This design run targets an HPF/RaiA family ribosome-associated protein from Bacteroidota, and the binder is a nanobody.

Target: MKIQFNTDKTIIGDERHEDFFTSQIATELDRFQSHISRIEAHLSDENGKKKGIGDMRCLLEARIEGKQPIAVSFQANTMEQAVSGALEKLKASLNTIIGHMQNH
Starting nanobody, the first incumbent (best design so far): QVQLVESGGGLVQAGGSLRLSCAASGYNIDDSLMGWFRQAPGKEREGVAAMFVSDGYALYADSVKGRFTISRDKGKNTVYLQMDSLKPEDTATYYCAARRRKDSPAPYNHWGQGTQVTVSS

Co-folded model of the target and the binder:
């Protein structure tokens, strides 16, 4: 499973945040890794510096062997929440599409 | 040979505190991304906190911000997770994990055996 993580040029948190989130994504999706060839993640700042508005968005796309790609997105106040929310949605979709892995 | 050994887990009442330790051997943590993960029964493993040990730059899951603090002691080759204002939902097995910083992008490739944290109401 290969992971590509991209951010908007305006997002603070550079290569350290990318490193952290890439490691988080890899770890949280580990049980699906035999089915996934690639994960593409994109983190964007929808509204710049507006406070109190959910302005971070994480888009996750999973390329699944032998199936159509899955894409999910989640918008939240922080980068961490945006990534975590997108991961929850992606895990739910993967359970459905891969036949729930028959272990749940 | 790399080993990560967690300690400091236990039973604590809600609102209480625990401090987890992760002692490394066969591995110098200074050049690492060190992380804490947790897994409750029947749930997926989730990231809790991480630190770039060389300069102490730390990142936290949103659910623990303001309550948990990751720290390091390079002299003891150890990282810590201070857990304050504990809630029953923090109950999980906590794992220490490590990766060389220069190996980005990559998953954590060194893992401890875990330490149990149980928070009672």
């Amino acid at each position: 499973m290969k992971i590509q993580f991209n951010t908007d040029k305006t997002i603070i948190g550079d290569e350290r945040h990318e490193d952290f989130f890439t490691s988080q994504i890899a770890t949280e999706l580990d049980r699906f890794q035999s089915h996934i060839s690639r994960i593409e993640a994109h983190l964007s700042d929808e509204n710049g510096k507006k406070k109190g508005i959910g302005d971070m968005r994480c888009l996750l796309e999973a390329r699944i062997e032998g199936k159509q790609p899955i894409a999910v997105s989640f918008q939240a106040n922080t980068m961490e929440q945006a990534v975590s929310g997108a991961l929850e949605k992606l895990k739910a979709s993967l359970n459905t599409i891969i036949g729930h892995m028959q272990n749940h | 040979q790399v080993q990560l050994v967690e300690s400091g887990g236990g039973l604590v009442q809600a609102g209480g505190s625990l401090r987890l330790s992760c002692a490394a051997s066969g591995y110098n943590i200074d050049d690492s991304l060190m992380g804490w993960f947790r897994q409750a029964p029947g749930k997926e493993r989730e990231g809790v906190a991480a630190m770039f040990v060389s300069d102490g730059y730390a990142l936290y899951a949103d659910s623990v911000k303001g309550r948990f603090t990751i720290s390091r002691d390079k002299g003891k080759n150890t990282v810590y997770l201070q857990m304050d204002s504990l809630k029953p939902e923090d109950t999980a097995t906590y794992y220490c994990a490590a990766r060389r910083r220069k190996d980005s992008p990559a998953p954590y490739n060194h893992w401890g055996q875990g330490t149990q944290v149980t928070v009672s109401s």

Everything here, structures and outcomes alike, is computed rather than measured: the verdicts are predictions drawn from a model's own scoring of the interface. Residues are numbered sequentially along each chain as shown, not by an antibody scheme.

The first design carries Tyr57Gly, in CDR2. Tyr57 lies against Arg16 and His17 on a helix of the target. Tyr57Gly probably impairs binding, according to the model. Gly57 can't be placed with confidence, so its contacts stay unknown. The likely reason is simple: glycine has no side chain to replace the broad aromatic ring.

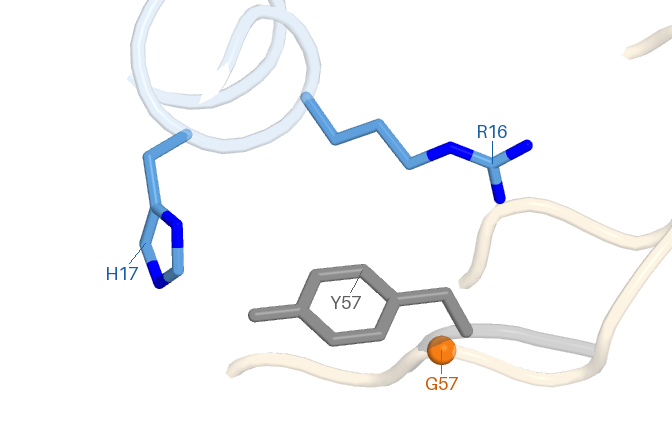
Tyr57Gly, with the old side chain in gray, the new residue in orange and the target's Arg16 and His17 in blue. The close-ups each come from a single predicted structure, whose polar contacts are dashed; the text goes by what most predictions agree on, which may be fewer bonds.

The next design moves to CDR3 with Arg99Gln. In the incumbent, Arg99 forms a salt bridge with the target's Asp19. Against the target, the Arg99Gln variant is predicted to perform worse than the incumbent. The model doesn't settle on a position for Gln99. Glutamine is polar but uncharged, so it can't restore the salt bridge, which probably accounts for the loss.

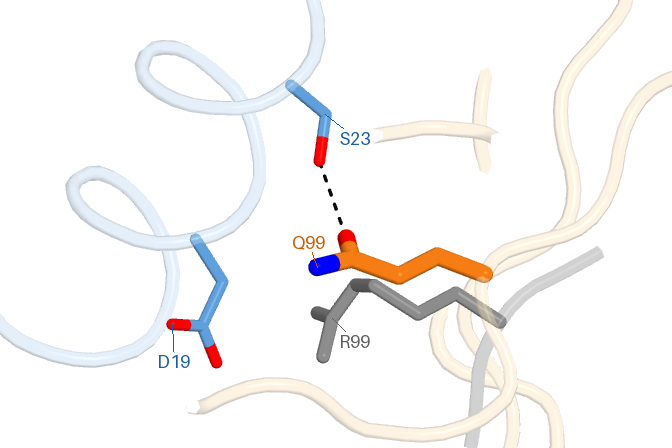
Arg99Gln beside the target's Asp19 and Ser23.

Arg99Lys + Ser104Asn changes two CDR3 residues that both meet the target's Asp19, Arg99 through a salt bridge and Ser104 through a hydrogen bond. The predicted binding outcome for the pair, with the incumbent as the point of comparison, is a wash. Neither new side chain has a reliable position. Lysine does keep the positive charge at 99, which may be why this design holds level, but the two edits aren't separated here.

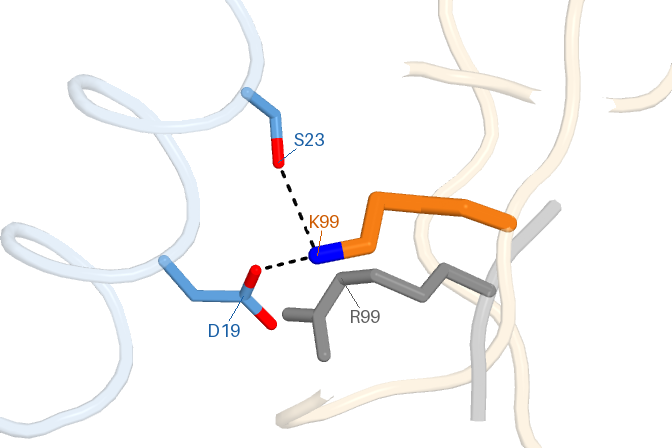
Arg99Lys at the target's Asp19 and Ser23.

Leu59Phe + Arg99Tyr pairs a CDR2 edit with a CDR3 edit. Leu59 packs against the target's His17 and Phe20, while Arg99 holds its salt bridge with Asp19. For this variant, predicted affinity for the target relative to the incumbent falls. Both new residues are left without a trustworthy pose. Tyr99 gives up the positive charge facing Asp19, a plausible cause, though the design can't say how much Phe59 contributes.

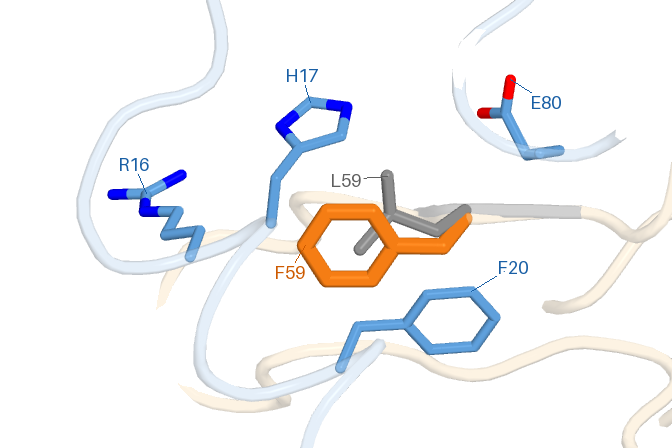
Leu59Phe, laid onto the earlier design's pose, near the target's Arg16, His17, Phe20 and Glu80.

Pro105Gly sits at the tip side of the same CDR3 stretch, where Pro105 rests on the target's Thr22. Basically, Pro105Gly pushes predicted binding upward, and by a large margin. Contact with Thr22 gives way to a hydrogen bond from the backbone of Gly105 to Asp19. Glycine is smaller and more flexible than proline, which may let the loop settle better against the helix. Gly105 is carried forward in the new incumbent.

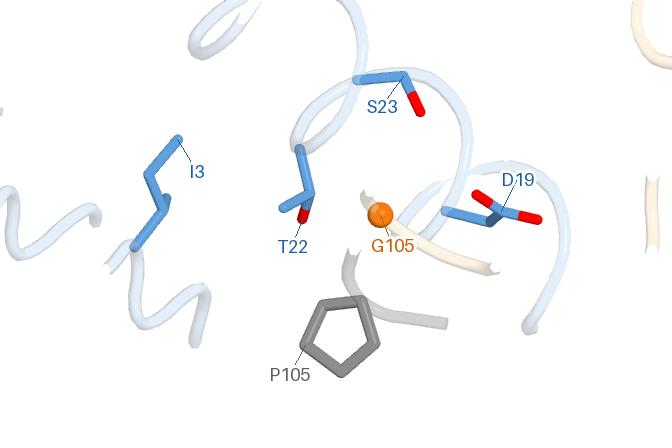
Pro105Gly among the target's Ile3, Asp19, Thr22 and Ser23.

Tyr108Glu comes next, also in CDR3. Tyr108 packs against the target's Thr27, and its backbone hydrogen-bonds to the same residue. The Tyr108Glu variant's predicted affinity probably sinks far below the incumbent's. No dependable placement emerges for Glu108. The edit swaps a large aromatic ring for a smaller, charged side chain, so lost packing is the likely problem.

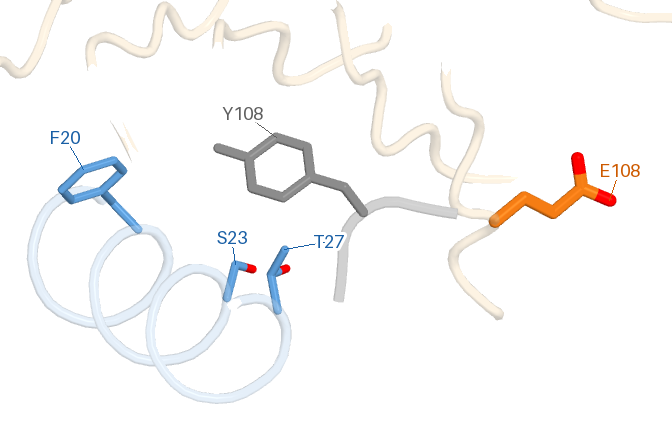
Tyr108Glu, laid onto the earlier design's pose, near the target's Phe20, Ser23 and Thr27.

Asp55Tyr is in CDR2, where Asp55 makes a salt bridge with the target's Arg16. Asp55Tyr probably impairs binding severely, in the model's estimate. The position of Tyr55 is uncertain. Whatever the ring does, it has no negative charge to offer Arg16, and that is the probable cost.

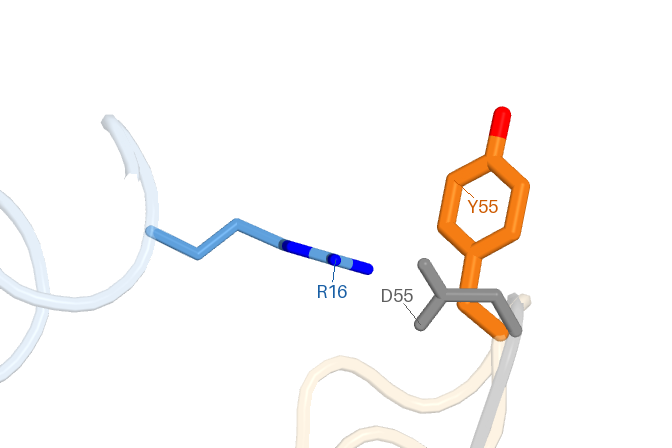
Asp55Tyr, laid onto the earlier design's pose, facing the target's Arg16.

Ser104Glu returns to CDR3 on its own. Ser104 hydrogen-bonds to the target's Asp19. Against the target, the Ser104Glu variant is predicted to perform on par with the incumbent. Glu104 now lies against Asp19, negative charge near negative charge. That would be expected to hurt, and the contacts don't explain why it doesn't; perhaps the extra packing compensates.

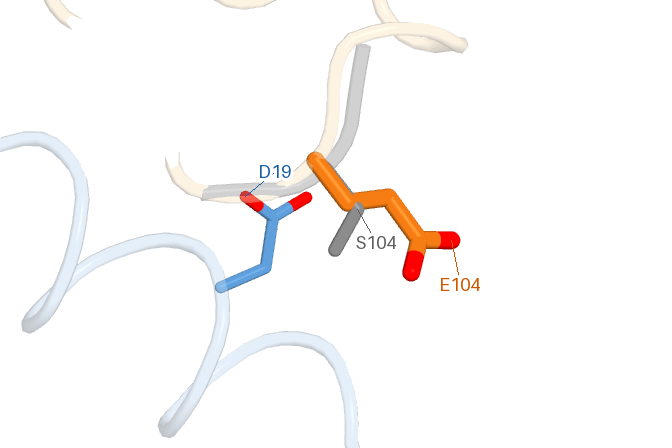
Ser104Glu beside the target's Asp19.

Arg99Ile + Ser104Arg removes one arginine from CDR3 and adds another five positions along. Arg99 has its salt bridge with the target's Asp19 plus a hydrogen bond to Ser23, and Ser104 has its hydrogen bond to Asp19. The predicted binding outcome for the pair, with the incumbent as the point of comparison, is a heavy loss. Neither new residue is confidently modelled. Ile99 can form no salt bridge, and Arg104 apparently doesn't make up for that, although the pair leaves the blame undivided.

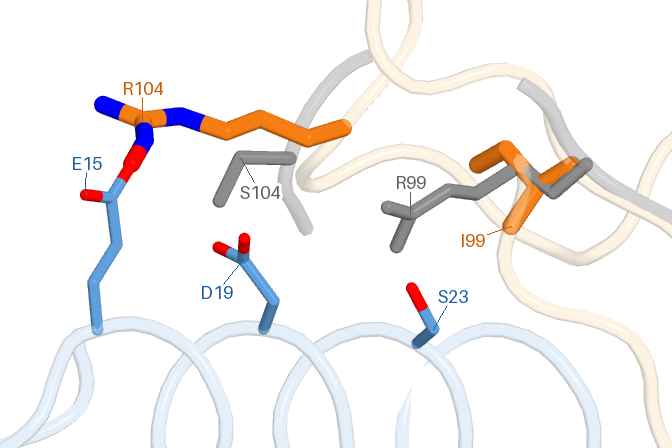
Arg99Ile and Ser104Arg near the target's Glu15, Asp19 and Ser23.

Phe52Ile is a CDR2 edit. Phe52 packs against three target residues on one helix: Arg16, Asp19 and Phe20. For the Phe52Ile variant, predicted affinity for the target relative to the incumbent falls steeply. Ile52 has no clear pose. Isoleucine is still hydrophobic but smaller and not aromatic, so it probably covers less of that surface.

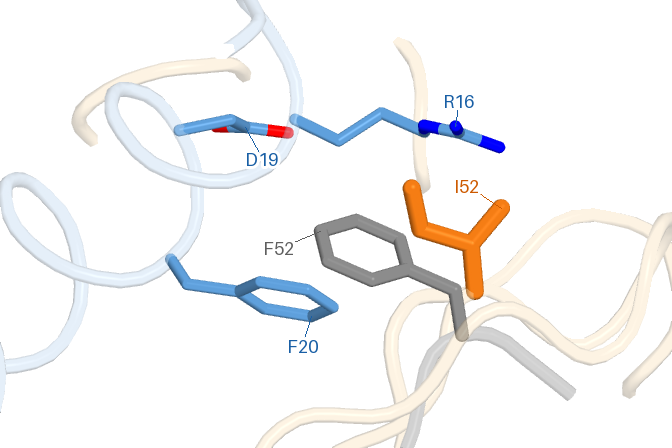
Phe52Ile against the target's Arg16, Asp19 and Phe20.

Asp55Gln + Gly105Ile joins CDR2 and CDR3. Asp55 forms the salt bridge with the target's Arg16, and the backbone of Gly105 hydrogen-bonds to Asp19. Basically, the pair pushes predicted binding downward, and far. Neither replacement can be located reliably. Gln55 lacks the negative charge, and Ile105 puts bulk where glycine has none; either could be at fault, and this design doesn't tell them apart.

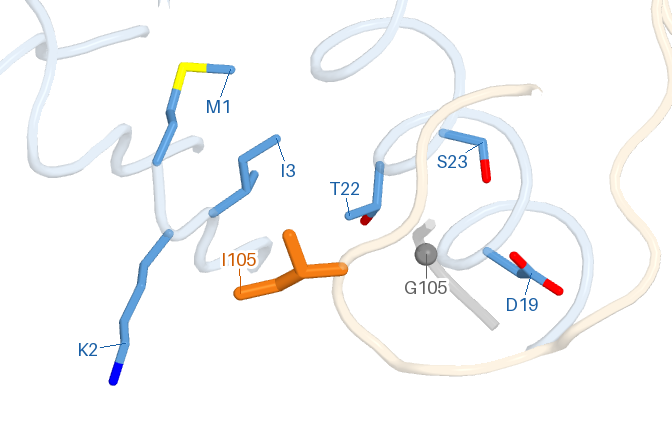
Gly105Ile, laid onto the earlier design's pose, near the target's Met1, Lys2, Ile3, Asp19, Thr22 and Ser23.

Arg99Tyr now appears alone. Arg99 keeps its salt bridge with the target's Asp19 and its hydrogen bond to Ser23. The Arg99Tyr variant's predicted affinity probably sinks far below the incumbent's. Tyr99 has no confident position. An aromatic ring can't stand in for a positive charge beside Asp19, which is the likeliest reading.

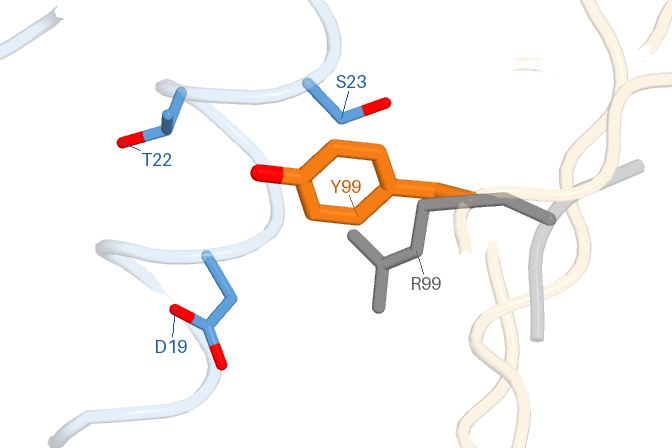
Arg99Tyr beside the target's Asp19, Thr22 and Ser23.

Leu33Phe is the first edit in CDR1. Leu33 makes only light contact with the target's Phe20 and Ser23. Leu33Phe probably impairs binding, and the predicted drop is large. Phe33 isn't placed well enough to show why. Phenylalanine is bulkier than leucine, so crowding is possible, but the contacts don't settle it.

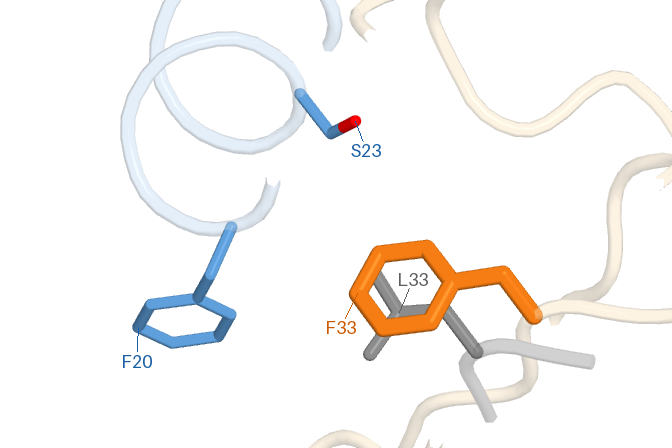
Leu33Phe near the target's Phe20 and Ser23.

Ser104Arg + Pro107Ile changes two CDR3 residues. Ser104 hydrogen-bonds to the target's Asp19, and Pro107 packs against Ala26. Against the target, this variant is predicted to perform better than the incumbent. Arg104 lies against Asp19, while Ile107 trades Ala26 for Thr27 and Asp30. Opposite charges at 104 and Asp19 are a sensible fit, but the gain belongs to the pair. Both edits are carried forward, alongside Gly105.

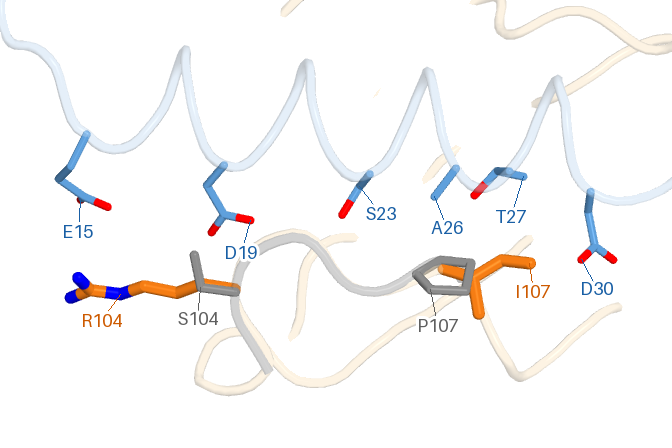
Ser104Arg and Pro107Ile among the target's Glu15, Asp19, Ser23, Ala26, Thr27 and Asp30.

Leu59Asp goes back to CDR2, where Leu59 packs against the target's His17 and Phe20. The predicted binding outcome for Leu59Asp, with the incumbent as the point of comparison, is a large loss. Asp59 has no settled pose. A small charged side chain is a poor partner for the greasy ring of Phe20, which probably explains the result.

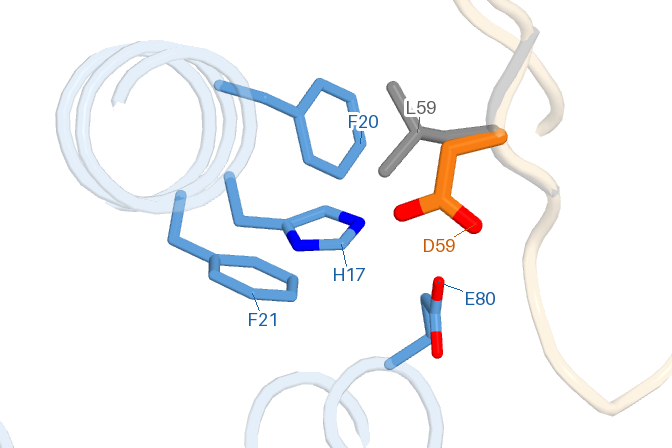
Leu59Asp, laid onto the earlier design's pose, near the target's His17, Phe20, Phe21 and Glu80.

Tyr57Ala + Arg99His again spans CDR2 and CDR3. Tyr57 packs against the target's Arg16 and His17 and hydrogen-bonds to His17; Arg99 bridges to Asp19 and hydrogen-bonds to Ser23. For this variant, predicted affinity for the target relative to the incumbent falls sharply. Neither new side chain is positioned with any certainty. Ala57 loses the ring and His99 is usually less charged than arginine, so both may contribute.

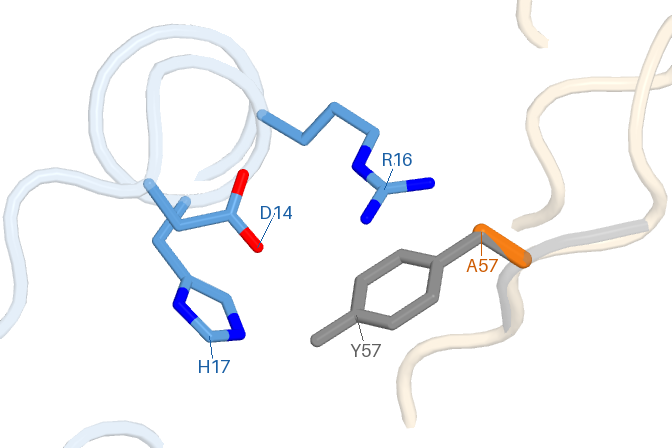
Tyr57Ala, laid onto the earlier design's pose, near the target's Asp14, Arg16 and His17.

Arg99His follows by itself, with the same Arg99 contacts to the target's Asp19 and Ser23 at stake. Basically, Arg99His pushes predicted binding downward, again by a wide margin. The model is unsure where His99 goes. Since this edit alone is costly, the share owed to Ala57 in the previous design remains unclear. Histidine's weaker hold on a positive charge is the probable issue.

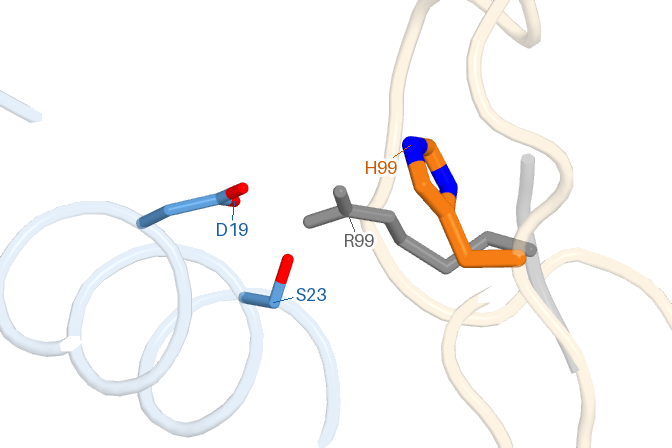
Arg99His, laid onto the earlier design's pose, beside the target's Asp19 and Ser23.

Arg99Tyr is tried once more, now with Arg104 and Ile107 in the background. Arg99 still pairs with the target's Asp19 and reaches Ser23. The Arg99Tyr variant's predicted affinity probably sinks far below the incumbent's. Tyr99 again lacks a confident pose. Arg104 also lies near Asp19, yet it seems unable to cover for the missing charge at 99.

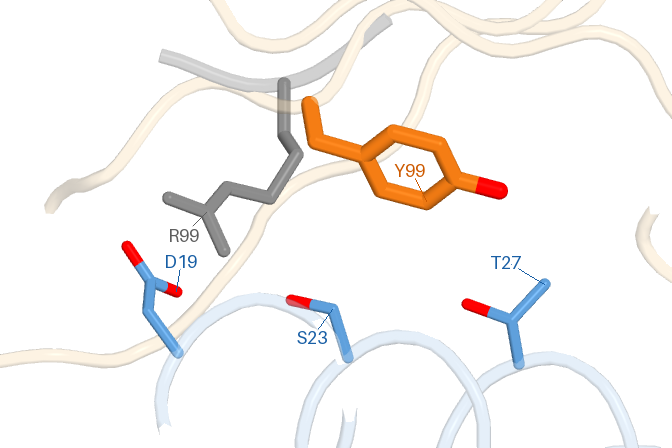
Arg99Tyr, laid onto the earlier design's pose, near the target's Asp19, Ser23 and Thr27.

Leu59Phe, seen earlier only alongside Arg99Tyr, is now alone. Leu59 packs against the target's His17 and Phe20. Leu59Phe probably improves binding, by the model's reckoning. Phe59 keeps both contacts and adds Arg16, and Leu33 now packs on Phe20. Some contacts go: Phe52 with Phe20, the Tyr57 hydrogen bond to His17, and a salt bridge from the binder's Lys65 to Glu80. The larger aromatic surface probably outweighs them. Phe59 joins the incumbent.

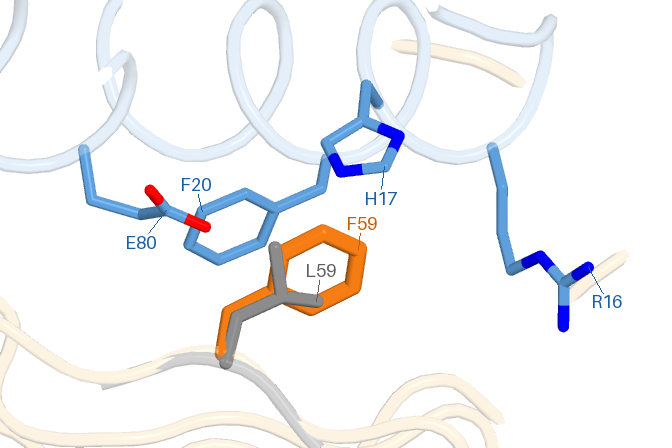
Leu59Phe against the target's Arg16, His17, Phe20 and Glu80.

That incumbent is the overall best. It carries Leu59Phe, Ser104Arg, Pro105Gly and Pro107Ile, and is predicted to bind far better than the starting nanobody, with moderate confidence in the modelled interface.

Best design: QVQLVESGGGLVQAGGSLRLSCAASGYNIDDSLMGWFRQAPGKEREGVAAMFVSDGYAFYADSVKGRFTISRDKGKNTVYLQMDSLKPEDTATYYCAARRRKDRGAIYNHWGQGTQVTVSS

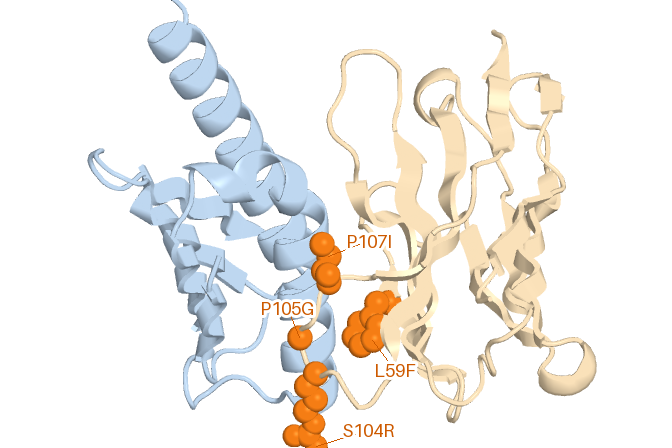
The whole complex, with the target in pale blue, the binder in pale orange and the side chains that differ from the start as orange spheres.

What does this target want from a binder? The predictions favor charges matched to its helix. Position 99 needs a full positive charge for Asp19: glutamine, tyrosine and histidine all lose, the isoleucine pair loses too, and only the lysine pair holds level. Position 55 needs a negative charge for Arg16, since tyrosine fails there, as does glutamine in a pair.

Around those charges, CDR2 should offer aromatic surface. Phe52 and Tyr57 look worth keeping, and position 59 favors phenylalanine over leucine, with aspartate to be avoided. Tyr108 in CDR3 also looks important against Thr27. Bulk isn't welcome everywhere, though: Leu33 is better left alone than enlarged to phenylalanine.

The CDR3 turn favors glycine at 105, the largest single predicted gain; isoleucine there fails, but only alongside a lost Asp55. Position 104 is more forgiving. Glutamate is neutral, and arginine appears in both a losing pair and a winning one. In the best design Arg104 packs on Asp19 and forms a salt bridge with Glu15, so a positive charge is a reasonable choice. Isoleucine at 107 comes with that winning pair and hasn't been tested alone.

The framework helps as well, with Glu44 bridging to Arg31 and Asp62 hydrogen-bonding to Gln81. No edit tests these positions, so keeping them is a cautious default rather than a lesson from the run.